Student: An aspartate sits among hydrophobic side chains on a helix of our target, the Drosophila sex-regulated protein janus-B. What does a nanobody need there?

The target: MKMFKSLRLLPHIVSPFQKCYSTDLISLVGVPRVKITKGQNRYLLVNIHTHGFTKYGRVIVRGADVDNHLAVFDSILEELEPEGICAKILGGGRILNEAENKKIKIYGTSRTFGGADHTRTRNILQAWTTYKDFKITVKQ

The starting nanobody: QLQLVESGGGLVQAGGSMRLSCAASGSSSSYFSGWHRQAPGKQRELVAAIYSGTPAYDDSVKGRFTISRDNTKNTVYLQMNSLKVEDTAVYYCARYYLTTGYRRYWGQGTQVTVSS

Predicted structure:
Amino acid sequence: MKMFKSLRLLPHIVSPFQKCYSTDLISLVGVPRVKITKGQNRYLLVNIHTHGFTKYGRVIVRGADVDNHLAVFDSILEELEPEGICAKILGGGRILNEAENKKIKIYGTSRTFGGADHTRTRNILQAWTTYKDFKITVKQ
Amino acid sequence: QLQLVESGGGLVQAGGSMRLSCAASGSSSSYFSGWHRQAPGKQRELVAAIYSGTPAYDDSVKGRFTISRDNTKNTVYLQMNSLKVEDTAVYYCARYYLTTGYRRYWGQGTQVTVSS
């Protein structure tokens, strides 16, 4: 299993007691919209938002080469909690990133979190600089 | 707000078993629940998680640990069998509520020490 490992010392110093007090919209725009790996990914589609403002959130894509979608979600929380950013899961699936061939396939579901709207995921990936010239397909 | 209380930790011989409990006061809303552990000098890591009846486990504990939930008692359990010295850590339960608040709550931690 590959794990998203945080090397930051600040999470245990800042602690999980840090609350989502801030309505800092700059924090949201600083979160990269896409993080996926080369090859096989389990992925989640997530609305990130300032606490209490779910309506004005941004949708991000997070994928990793891990054994389960719960691990993907845990790593998202580790990324966002220090910034005071809240997350609502919109579903999951899989991404096969054949970077050498400039091809991405989006498919499947998460047994744990249900299926994501893969068309939305494709549109986000297609707008991302790294993948703008990729052939991105959605299966079922 | 919500308080999570872990219990069941302590000292156990290698090969032994131990059951951790994580009880919550208050709401029984839909939640993602997990057990994390932090060994000395290491980063805190997810060990087991459960949502909607579906569990997941880190490879290091698969087949030995079982996470379960009793909704009538608002309690989540971690059954740990075939314990190894490498399982020695502070174990934390966490819950992430998916319908209100959208934040993760942590327990205070309970020490598990596995002696050889």

Tutor: That is target D74, flanked by L70, F73 and L77. Every structure and binding effect here is computed, not measured. Numbering runs sequentially along each chain, not by an antibody scheme.

Student: Binder Y102, in CDR3, rests against target H49, A87 and K88. What does Y102W do?

Tutor: It is predicted to diminish binding. Tryptophan meets target L77, E81 and A87, the pose shifts, and binder Y96 loses its hydrogen bond to A87. The larger ring may not fit the original arrangement. The start remains the running best.

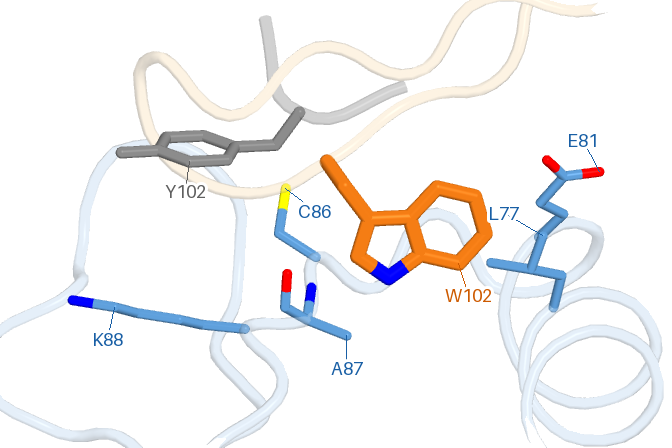
Y102W near target L77, E81, A87 and K88, with the old side chain gray, the new one orange and target residues blue. Dashes in these pictures mark polar contacts in a single prediction; the text counts only contacts that most of the models share.

Student: Binder F32, in CDR1, touches target L70, F73 and F113. How about F32Y?

Tutor: Predicted binding is probably weaker, so phenylalanine stays. In a shifted pose, tyrosine keeps only F73, perhaps because its hydroxyl is awkward among these hydrophobic neighbours.

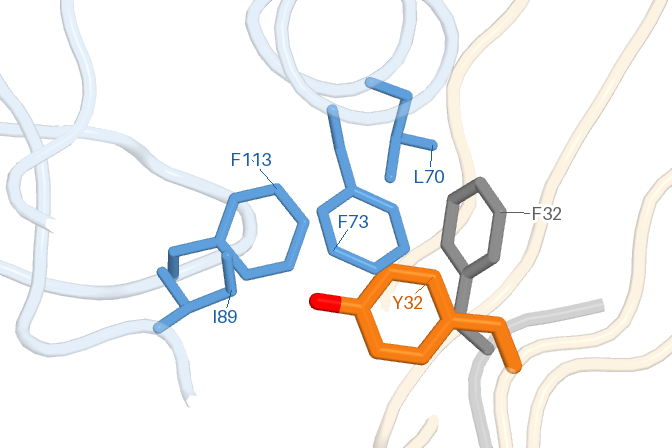
F32Y beside target L70, F73 and F113.

Student: And T99D with Y102S? Binder T99 has no stable contact, while Y102 lies on target H49, A87 and K88.

Tutor: This mutant is predicted to bind more tightly and becomes the running best. D99 finds no lasting partner and S102 grazes target H51 and C86, but binder F32 gains target D74 and L77, and binder L98 reaches I89. CDR3 may settle better, though neither edit can be credited alone.

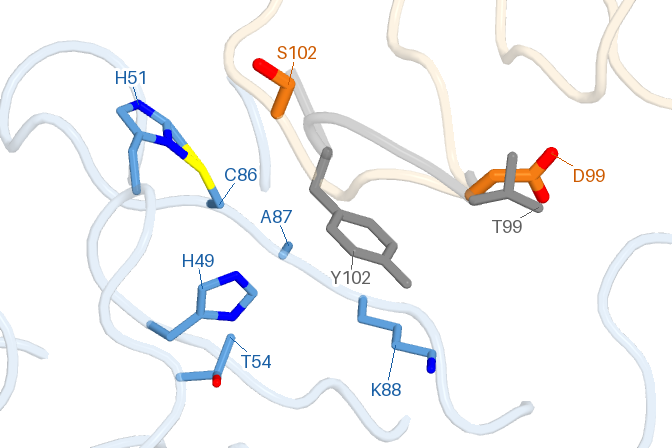
Y102S and T99D with target H49, H51, C86, A87 and K88.

Student: Binder Y51, in CDR2, leans on target T112 and F113. What about Y51F?

Tutor: The mutant is predicted to bind more weakly, so tyrosine stays. Phenylalanine touches the same residues, leaving the hydroxyl's apparent value unexplained.

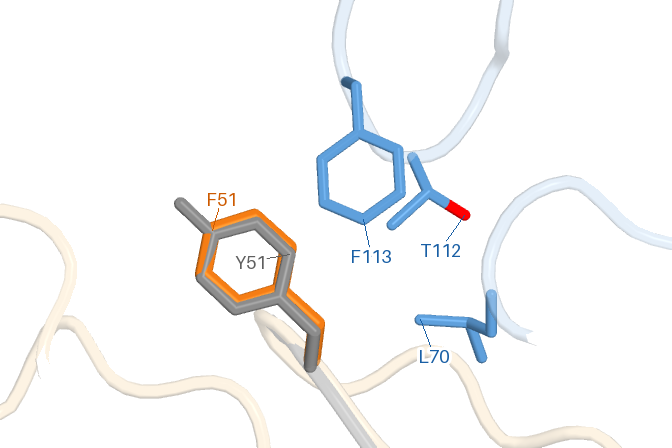
Y51F beside target L70, T112 and F113.

Student: Binder P55, also in CDR2, just brushes target L70. Does P55I matter?

Tutor: Predicted binding is about the same, and proline is retained. Isoleucine only skims target N68 and L70, so it probably buries little extra surface.

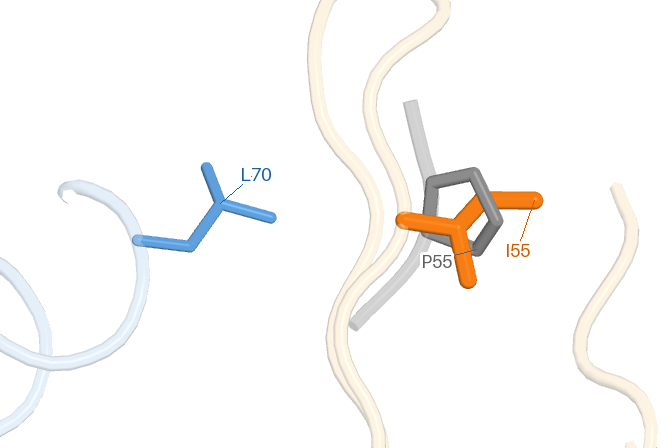
P55I beside target L70.

Student: What about F32Y, T54P, S102Y and R103K together? Binder F32 now contacts target L70, F73, D74 and L77. T54 grazes target L70 and T112, while S102 and R103 graze H51 and C86.

Tutor: Together they are predicted to boost binding, and all carry forward. Y32 hydrogen-bonds to target D74. P54 meets target R111, and its backbone bonds to N68. Y102 rests on target H51, and K103 brushes E81. The new hydrogen bonds may help. Since F32Y alone was probably unfavorable, its effect may depend on its surroundings.

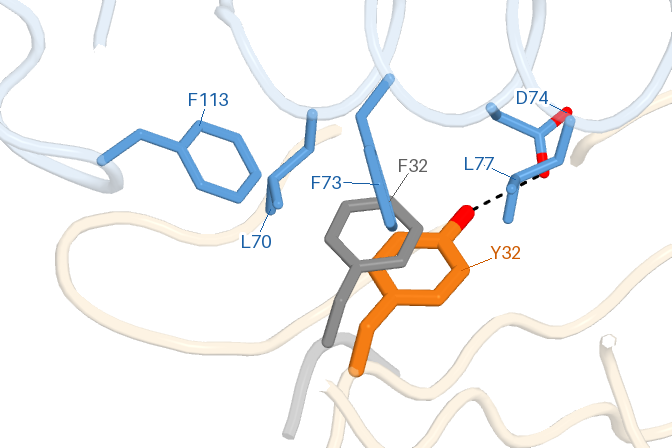
F32Y among target L70, F73, D74 and L77.

Student: Binder L98, in CDR3, now touches target F113. How does L98V fare?

Tutor: It leaves predicted binding essentially unchanged and is set aside. Valine holds no steady contact, suggesting that leucine's was worth little.

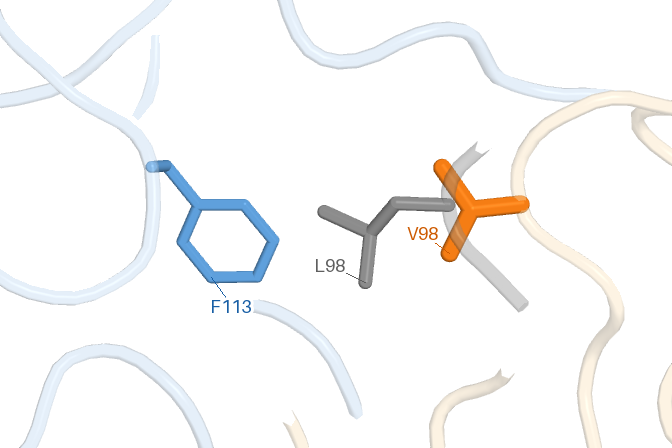
L98V near target F113.

Student: Binder Y96 lies against target F73 and L77 and hydrogen-bonds to the A87 backbone. And Y96A?

Tutor: It is predicted to boost binding, giving a new running best. Alanine hardly reaches L77, but binder Y32 gains that contact, Y51 gains target L70, and G101 bonds backbone to backbone with A87. Removing the ring may let its neighbours sit closer.

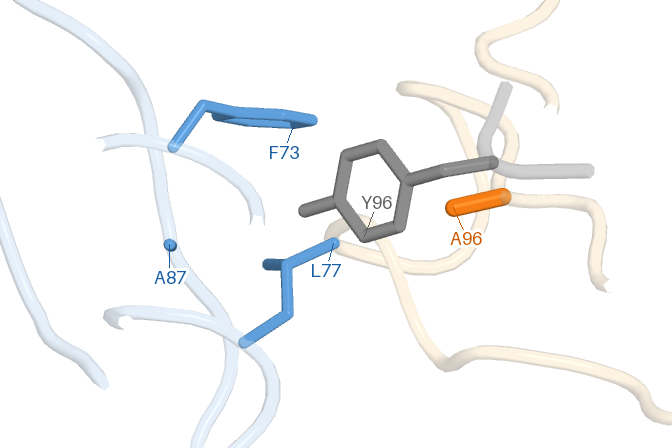
Y96A beside target F73, L77 and A87.

Student: What of P55N with L98V? Binder P55 now bonds through its backbone to target N68, and L98 has no regular partner.

Tutor: This mutant is predicted to bind more tightly, and both edits are kept. N55 makes the same backbone bond and V98 stays unengaged, so the contacts do not explain the gain.

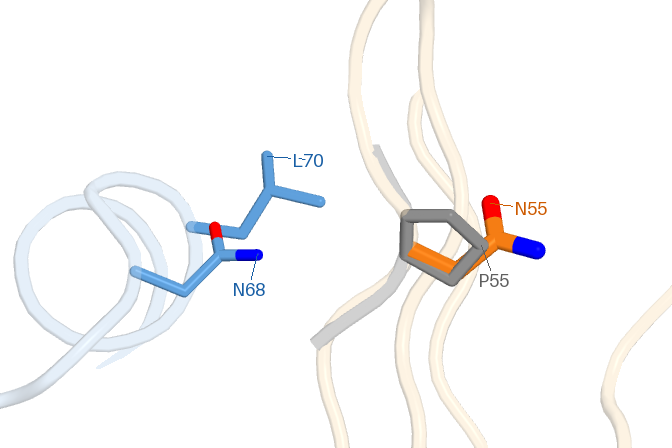
P55N beside target N68 and L70.

Student: Binder Y97, in CDR3, makes no consistent contact. What happens with Y97D?

Tutor: Tighter binding is predicted, so it joins the running best. D97 also lacks a partner, but the pose shifts: binder H36 hydrogen-bonds to target D74, L46 meets target A71, and V98 meets target F73. The effect is presumably indirect, through the loop's shape.

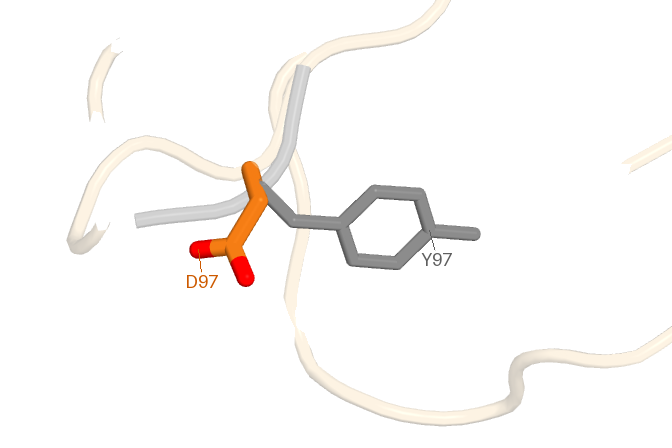
Y97D, with no target residue close enough to draw.

Student: Binder Y32 touches target L70 and F73 and bonds to D74, while A56 sits against target N68 and L70. How about Y32V with A56H?

Tutor: The pair is predicted to diminish binding and is dropped. The pose moves, V32 touches target L70, F73 and F113 but not D74, and H56 adds target A71. Losing the D74 bond is a plausible cause, though histidine may contribute.

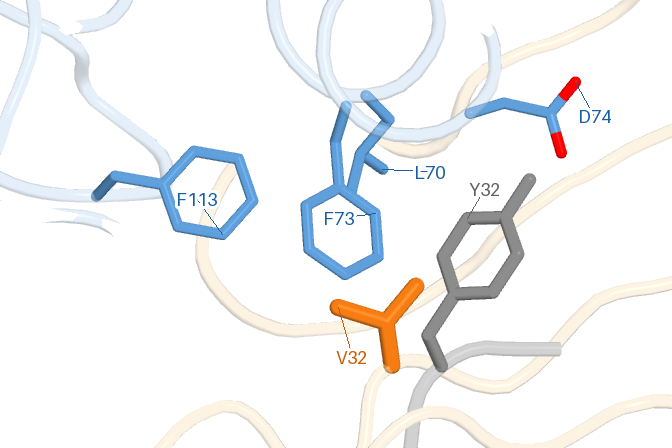
Y32V among target L70, F73, D74 and F113.

Student: Consider I50L, N55T, G101T and K103Y. Binder I50 grazes target L70, the N55 and G101 backbones bond to target N68 and A87 respectively, and K103 touches target E81.

Tutor: That mutant is predicted to bind far more weakly, so the running best stands. L50 still grazes L70, T101 still bonds to A87, and Y103 spreads onto the target's N-terminal stretch around Q18. However, binder positions 54 and 55 lose their backbone bonds to N68, and S52 loses its bond to target T112. Loosening CDR2 may be the cost, but no single edit can be blamed.

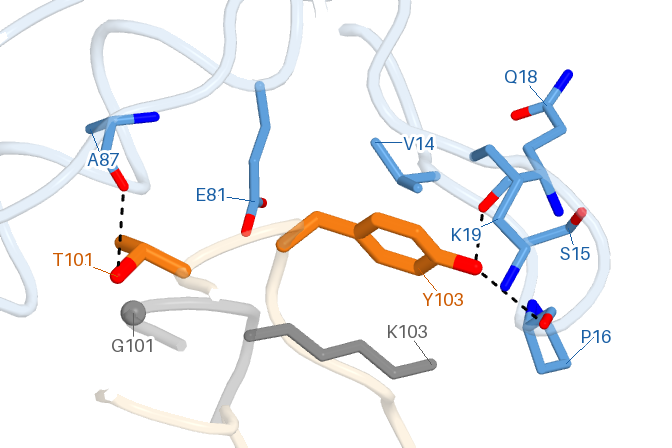
K103Y and G101T with target V14, P16, Q18, K19, E81 and A87.

Student: And Y32F with S52D? Binder Y32 hydrogen-bonds to target D74, and the S52 backbone to target T112.

Tutor: Weaker binding is predicted, and neither edit is kept. D52 preserves the backbone bond, while F32 keeps the packing but loses the bond to D74. That suggests the hydroxyl matters here, although the added charge could also hurt.

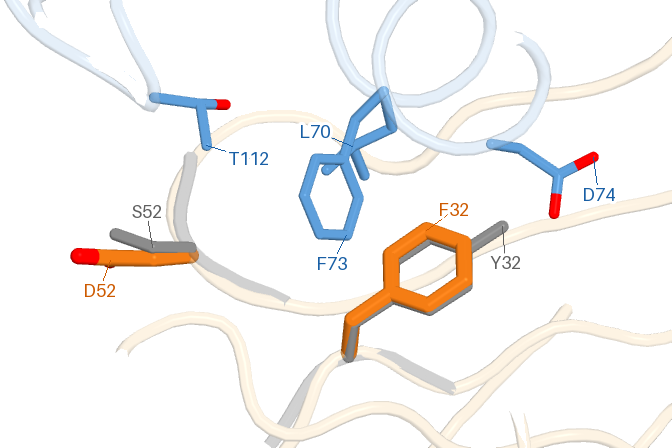
Y32F and S52D with target L70, F73, D74 and T112.

Student: Binder A56 contacts target N68 and L70. What does A56L do?

Tutor: Predicted binding hardly changes, so alanine stays. Leucine adds target A71, but binder H36, L46 and A49 lose their contacts with D74, A71 and L70 respectively. The gains and losses may cancel.

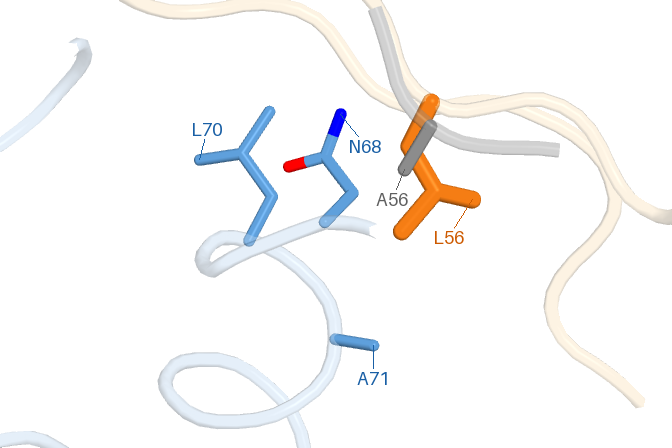
A56L beside target N68, L70 and A71.

Student: Which design is best overall?

Tutor: The one carrying F32Y, T54P, P55N, Y96A, Y97D, L98V, T99D and R103K. It is predicted to bind far more tightly than the start, with a confidently modelled interface.

Its sequence: QLQLVESGGGLVQAGGSMRLSCAASGSSSSYYSGWHRQAPGKQRELVAAIYSGPNAYDDSVKGRFTISRDNTKNTVYLQMNSLKVEDTAVYYCARADVDTGYKRYWGQGTQVTVSS

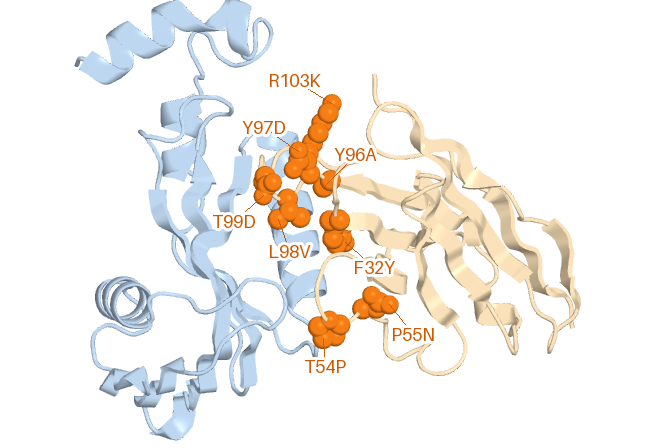
The final complex, with the target pale blue, the binder pale orange and side chains that differ from the start as orange spheres.

Student: So what does this target want from a binder?

Tutor: The predictions favor covering target L70 and F73 while giving D74 polar partners. In the final pose, binder Y32 does both, H36 also bonds to D74, and the positively charged R104 forms salt bridges with target D74, E78 and E81. In CDR2, they favor tyrosine at 51 against target T112 and F113, along with backbone bonds to N68 and T112. In CDR3, they favor a small residue at 96 and aspartate over tyrosine at 97, with the G101 backbone paired to target A87.

They disfavor phenylalanine at binder position 51, tryptophan at 102 in the starting design, and combinations that give up the Y32 bond to D74 or the CDR2 backbone bonds. Extra hydrophobic bulk at 55 or 56 brings no predicted gain.